# Reading a nanobody's interface with the quinol monooxygenase YgiN

The target is YgiN, a quinol monooxygenase from Flavobacteriaceae, and the binder is a nanobody that meets it mainly through two of its loops, CDR2 and CDR3. Every structure and outcome here is a prediction model's view of the interface; nothing was measured in a lab. Residues are numbered sequentially along each chain as shown.

Target sequence: MEKVIIAQISVQASKTEAFLKLAKTMVAQSNAEAGCLQYRLLNEVDKETEFLFHEKYVNAEAIEIHNASEHFLDFVKNITPLLAKEPIIEVF

Starting design: QVQLQESGGGLEQAGDSLRLSCAASGLTVSDDDMGWFRQAPGKEREFVAYIMAVFGITYYTNSVKGRFTISRDNAKNTVYLQMNSLKPEDTAVYYCARITEPSSRPKVEDADYWGQGTQVTVSS

In the starting design's predicted pose, CDR2 does most of the work. Phe55 reaches into a greasy patch made by the target's Ile9, Val76, Ile79, Pro87 and Ile89. Val54 sits beside it against Val76, Thr80, Leu83 and Pro87, and Met52 also touches Val76. Further along the loop, Ile57 packs against the target's Asn67 and Phe72, while the side chain of Tyr59 hydrogen-bonds to the backbone of Asn67. CDR3 adds a salt bridge from Glu101 to the target's Lys77 and a small contact between Ser104 and Ala68.

## CDR1 and the CDR2 core

The first mutant carries Asp32Asn/Arg105Asn. Predicted affinity hardly changes, so the starting design remains the best so far. Asp32 in CDR1 and Arg105 in CDR3 have no steady contact with the target, and neither do the asparagines that replace them. Both substitutions remove a charge, but apparently not one that this interface relies on.

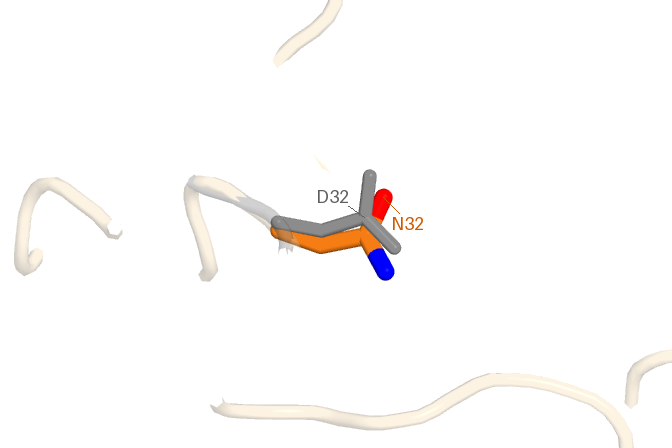
Asp32Asn, with the old side chain in gray and the new one in orange; no target residue, which would be blue, is close enough to be drawn. Each close-up shows one of several predicted models, with close polar atoms joined by dashes; the text counts only contacts that most of the models share.

The next mutant, Phe55Leu/Tyr59Ser, moves into CDR2, and its predicted affinity decreases sharply. The starting design stays the best. Phe55 fills the greasy patch and Tyr59 holds the backbone of the target's Asn67. Leucine is smaller and lacks the aromatic ring; serine is much shorter than tyrosine. Shrinking both probably weakens the loop's hold, but the model finds no reliable pose, so the loss cannot be divided between them.

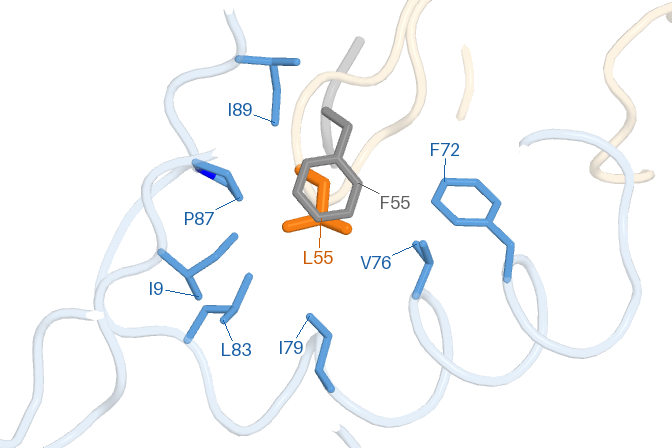
Phe55Leu near the target's Ile9, Phe72, Val76, Ile79, Leu83, Pro87 and Ile89.

Ile57Arg/Glu101Gln follows, and here too predicted affinity decreases by a large margin, leaving the starting design in place. Ile57 packs on the target's Asn67 and Phe72, and Glu101 pairs with Lys77. The mutant brings a long, charged side chain to a largely greasy spot and removes the negative partner of a lysine. Either could hurt, and without a dependable pose the contacts do not say which matters more.

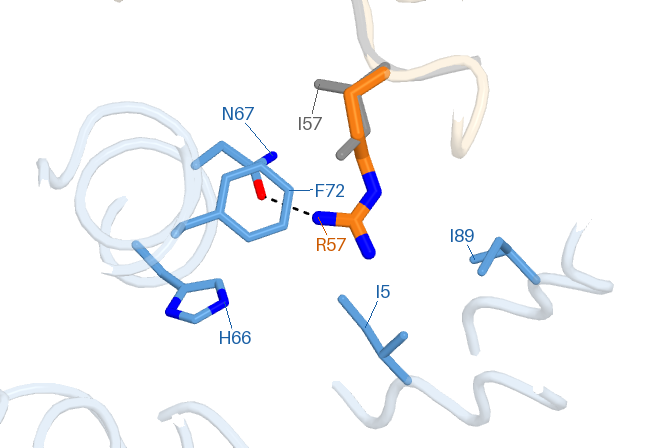
Ile57Arg near the target's Ile5, His66, Asn67, Phe72 and Ile89.

## The CDR3 tip and its CDR2 neighbors

Pro102Tyr/Ser103Ile changes two adjacent CDR3 residues. Predicted affinity increases, and this mutant becomes the best design so far. Pro102 has no steady contact in the starting design, whereas Tyr102 packs on the target's Leu73, Val76 and Lys77. Position 103 only grazes Leu73 before and after. The new aromatic contact is the likeliest source of the gain, which comes even though Val54 loses Val76 and Glu101 loses its salt bridge with Lys77.

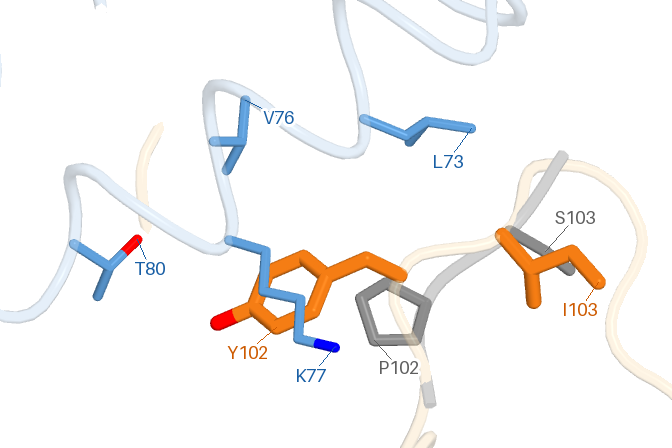
Pro102Tyr and Ser103Ile near the target's Leu73, Val76, Lys77 and Thr80.

On that background, Met52Phe/Ile57Tyr puts two aromatic residues into CDR2. Predicted affinity decreases greatly, and the best design does not change. Met52 had been packing on the target's Val76, and Ile57 on Asn67 and Phe72. Both new side chains are bulkier, so crowding is a reasonable guess, but no trustworthy pose emerges to show which one causes trouble.

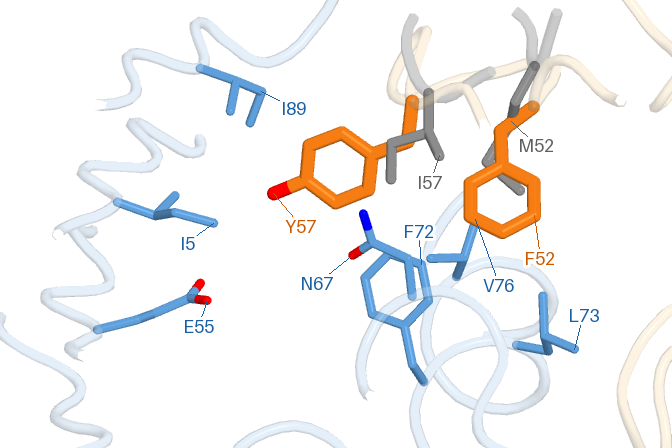
Met52Phe and Ile57Tyr near the target's Ile5, Glu55, Asn67, Phe72, Leu73, Val76 and Ile89.

Asp33Asn/Ile57Tyr pairs the same tyrosine with a CDR1 substitution. Predicted affinity increases, and the mutant is carried forward as the best so far. Tyr57 keeps the contact with the target's Phe72 and trades Asn67 for Ile89. Phe55 shifts as well, giving up Ile9 and Ile89 for Ile79 and Leu83. Residue 33 touches nothing steadily in either form. An aromatic ring suits the greasy surface around Phe72, though Asp33Asn may contribute in a way the contacts do not show. Tyrosine at 57 is evidently tolerated, which casts suspicion on Met52Phe in the previous mutant.

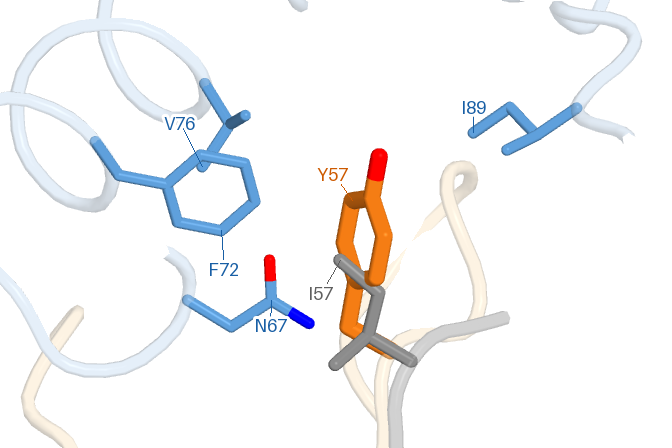
Ile57Tyr near the target's Asn67, Phe72, Val76 and Ile89.

## The greasy patch and the aromatic pair

Val54Asp/Phe55Tyr places polar groups at the heart of CDR2. Predicted affinity falls far below that of the best design so far, which stays. Tyr55 keeps all of Phe55's packing and adds hydrogen bonds to Thr80 and to the backbone of Val76. Asp54, by contrast, only grazes Thr80, Glu86 and Pro87, where Val54 had packed on Thr80 and Pro87. A negative charge near the target's own Glu86, in place of a greasy side chain, is the more likely problem, though the two substitutions were not separated.

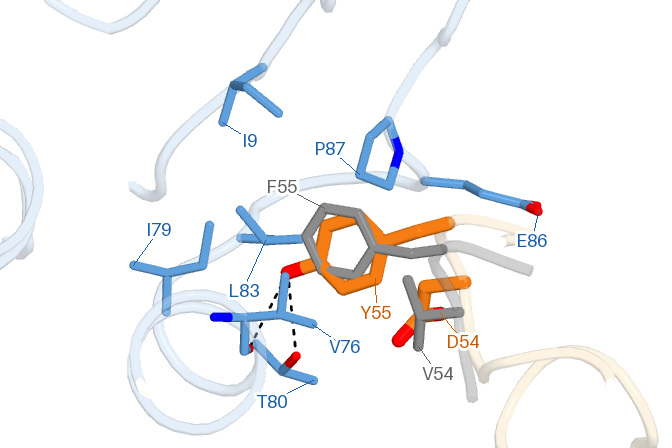
Val54Asp and Phe55Tyr near the target's Ile9, Val76, Ile79, Thr80, Leu83, Glu86 and Pro87.

With Val54Thr/Tyr102Ile, predicted affinity again decreases strongly, and the best design is unchanged. Thr54 keeps Pro87 but loses its packing on Thr80. Ile102 still touches the target's Leu73 and Lys77 but no longer packs on Val76. Isoleucine is greasy but has no aromatic ring, so the loss of Tyr102 may weigh here; this mutant alone cannot prove it.

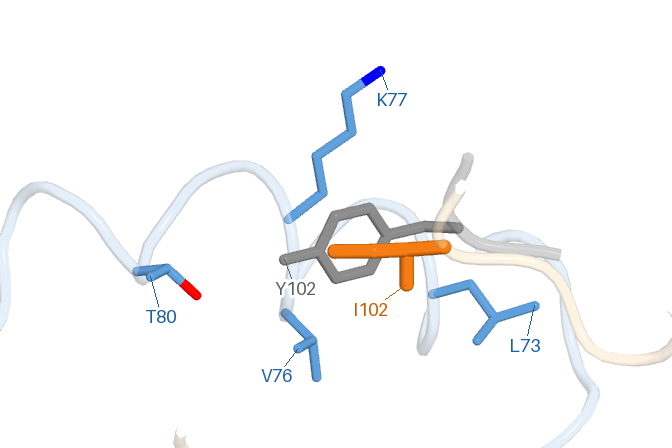
Tyr102Ile near the target's Leu73, Val76, Lys77 and Thr80.

Tyr57Ile/Tyr102Ile replaces both tyrosines gained so far. Predicted affinity decreases, less drastically than in the last mutant, and the best design holds. Ile57 returns to the target's Asn67 and Phe72, and Ile102 packs on Leu73, Val76 and Lys77. The number of contacts barely suffers, so the list does not explain the drop. Losing two aromatic rings is a plausible reason.

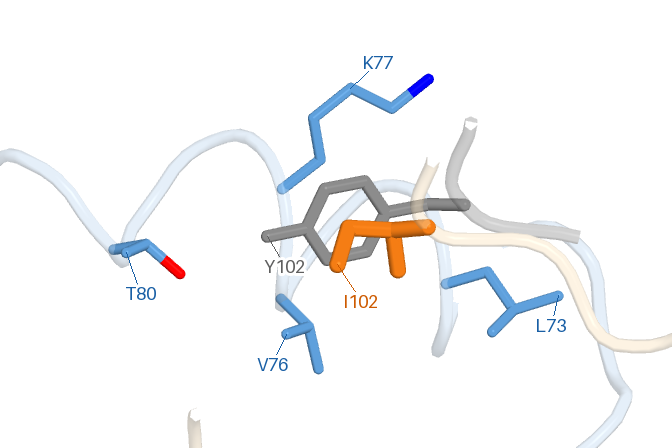
Tyr102Ile, from the mutant that also carries Tyr57Ile, near the target's Leu73, Val76, Lys77 and Thr80.

Tyr57Ile/Tyr102Arg keeps the isoleucine at 57 but tries a positive charge at 102. The decrease in predicted affinity is large, and the best design stays. Tyr102 normally lies against the target's Val76 and Lys77, so an arginine there would set like charges near each other. That fits the result, although the pose is too uncertain to confirm it.

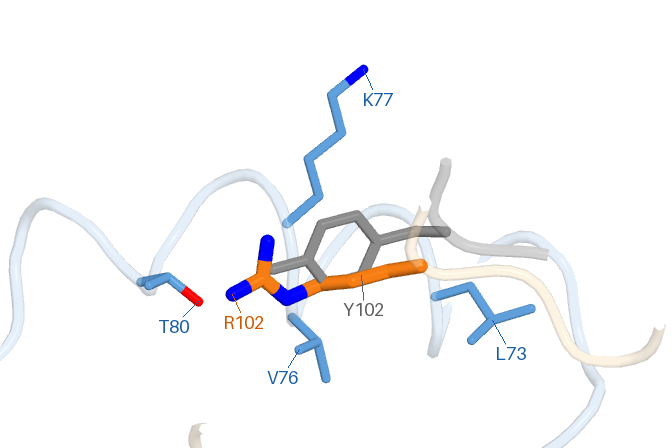
Tyr102Arg near the target's Leu73, Val76, Lys77 and Thr80.

## The CDR3 edge and the CDR2 flank

Ile103Leu/Ser104Asn makes two modest changes in CDR3, and predicted affinity decreases. The best design is kept. Leu103 still only brushes the target's Leu73, Asn104 still packs on Ala68, and Tyr59 even picks up Leu73. These contacts do not account for the loss. Asparagine is larger than serine and might fit less comfortably against small Ala68, but that is only a possibility.

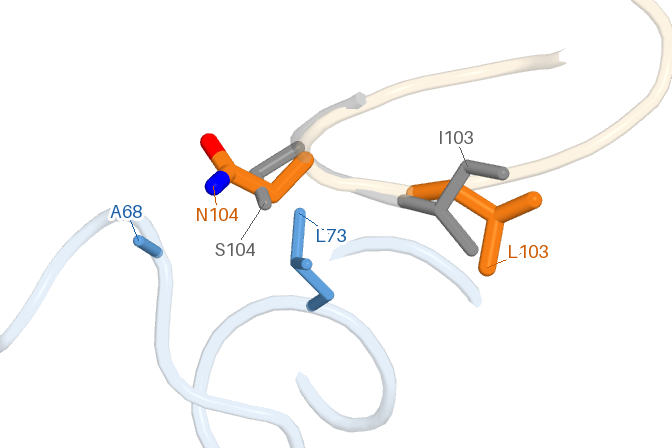
Ile103Leu and Ser104Asn near the target's Leu73 and Ala68.

Val54Thr/Ile103Thr leaves predicted affinity about where it was, so the best design is retained. Thr54 loosens its hold, merely grazing the target's Thr80, Leu83, Glu86 and Pro87, while Thr103 skims Leu73 as isoleucine did. Threonine is close to valine in size, which may be why position 54 tolerates it. This also makes Tyr102Ile the stronger suspect in the earlier mutant with Val54Thr.

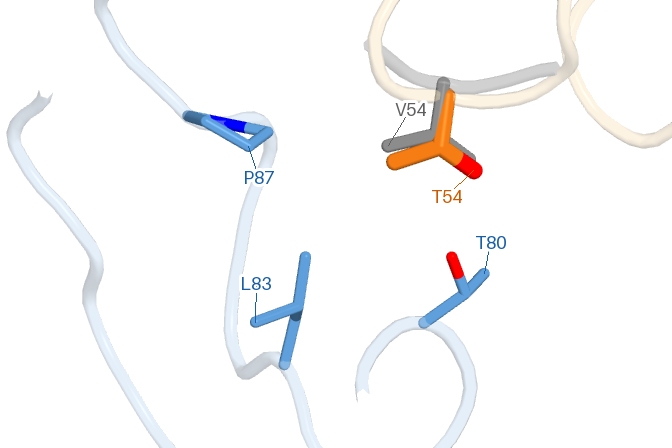
Val54Thr near the target's Thr80, Leu83 and Pro87.

Tyr57Ile/Ser104Thr is another near tie in predicted affinity, and the best design does not move. Ile57 swaps the target's Ile89 for Asn67 while keeping Phe72. Thr104 packs on Ala68 just as Ser104 does, and Tyr59 loses its packing on Asn67. Isoleucine and tyrosine both offer a greasy surface to Phe72, so position 57 seems able to use either.

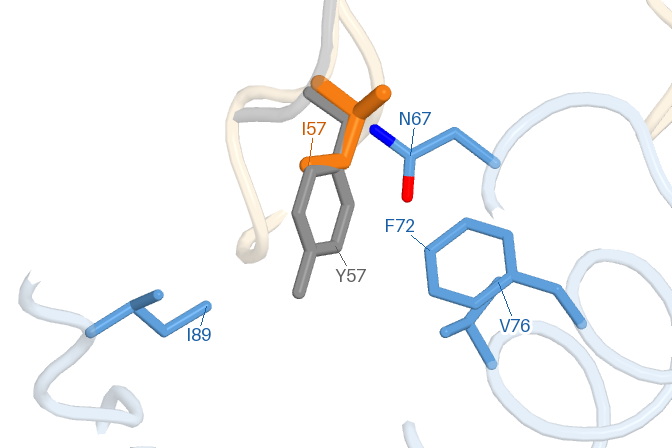
Tyr57Ile near the target's Asn67, Phe72, Val76 and Ile89.

Tyr59Ile/Ile103Val brings a decrease in predicted affinity, and the best design stands. Ile59 cannot make the side-chain hydrogen bond that Tyr59 forms with the backbone of the target's Asn67, and it only skims Asn67 and Ala68. Val103 brushes Leu73 much as before. The lost hydrogen bond is the likeliest reason, since extra packing by Phe55 on Ile9 and Thr80 does not make up the difference.

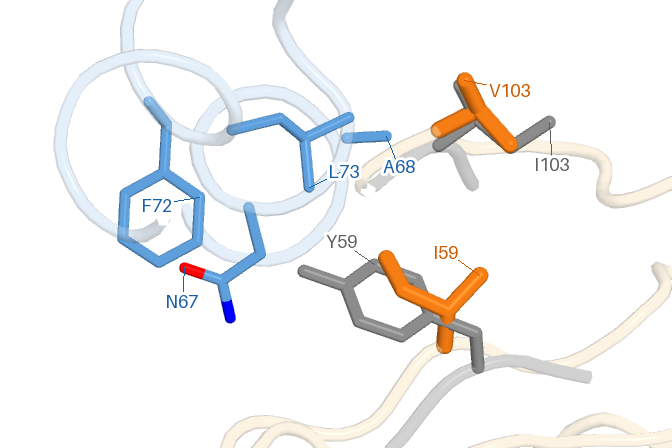
Tyr59Ile and Ile103Val near the target's Asn67, Ala68, Phe72 and Leu73.

## CDR1, CDR3 and the Met52 pocket

In Asp32Asn/Ile103Thr, one substitution falls in CDR1 and the other in CDR3. Predicted affinity increases, and the mutant becomes the new best. Asn32 has no steady contact with the target, just like Asp32, and Thr103 grazes Leu73 as lightly as Ile103 did. The contacts therefore leave the gain unexplained. Each substitution had appeared earlier in a mutant that roughly tied, so neither can claim the credit.

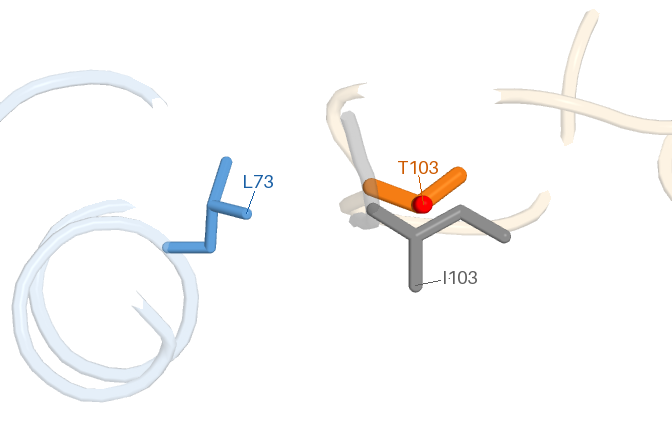
Ile103Thr near the target's Leu73.

Met52Leu/Tyr57Ile returns to CDR2, and predicted affinity decreases, leaving the best design as it was. Leu52 merely skims the target's Leu73 and Val76, where Met52 packs on Val76. Ile57 again touches Asn67 and Phe72, and Phe55 gains Ile9 and Ile89 while losing Leu83. Because Tyr57Ile came at little cost beside Ser104Thr, the shorter side chain at 52 is the likelier weak point.

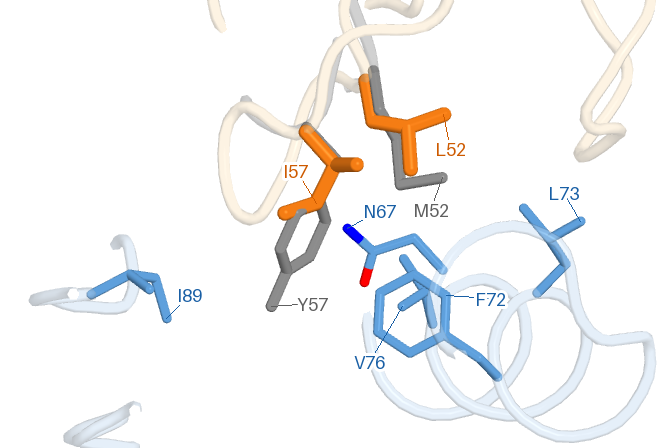
Met52Leu and Tyr57Ile near the target's Asn67, Phe72, Leu73, Val76 and Ile89.

The best design overall is therefore the Asp32Asn/Ile103Thr mutant. It differs from the start by Asp32Asn, Asp33Asn, Ile57Tyr, Pro102Tyr and Ser103Thr, and its predicted affinity is far higher. Its modelled interface is confident, and includes a salt bridge from the binder's framework Lys65 to the target's Glu64.

Final design: QVQLQESGGGLEQAGDSLRLSCAASGLTVSDNNMGWFRQAPGKEREFVAYIMAVFGYTYYTNSVKGRFTISRDNAKNTVYLQMNSLKPEDTAVYYCARITEYTSRPKVEDADYWGQGTQVTVSS

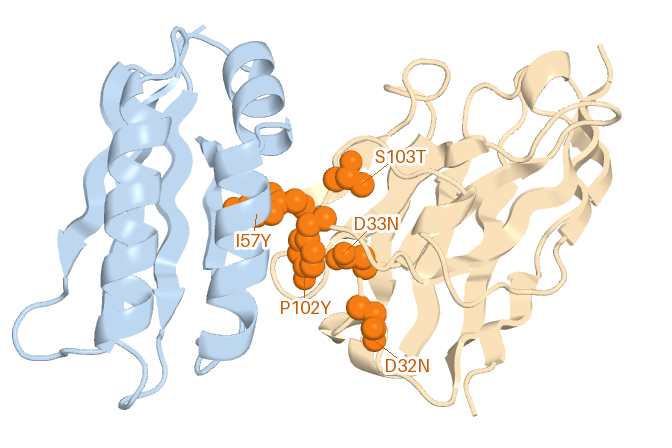
The whole final complex, with the target in pale blue, the binder in pale orange, and the side chains that differ from the start as orange spheres.

## What this target wants from a binder

The predictions favor a greasy CDR2 core set against the target's Val76, Thr80 and Pro87. Phe55 anchors it, and a large aromatic residue looks right there; the evidence against leucine and tyrosine comes only from paired substitutions. Position 54 wants something compact: valine works, threonine can pass, and aspartate is best avoided. Met52 seems to need its own length and flexibility, as mutants with phenylalanine or leucine there both lose ground.

Around that core, position 57 accepts tyrosine or isoleucine against Phe72, while the mutant with arginine fares badly. Position 59 favors tyrosine, whose side chain can hydrogen-bond to the backbone of Asn67. In CDR3, tyrosine at 102 is the clearest addition, lying against Val76 and Lys77; isoleucine and arginine appear only in mutants that decline. At 104, a small serine or threonine suits Ala68, and asparagine is doubtful.

Some lessons stay open. The Glu101 salt bridge with Lys77 looks dispensable once Tyr102 is present. The asparagines at 32 and 33, and threonine at 103, belong to mutants that improve, but their contacts do not show why. They are worth keeping as predicted, not as explained.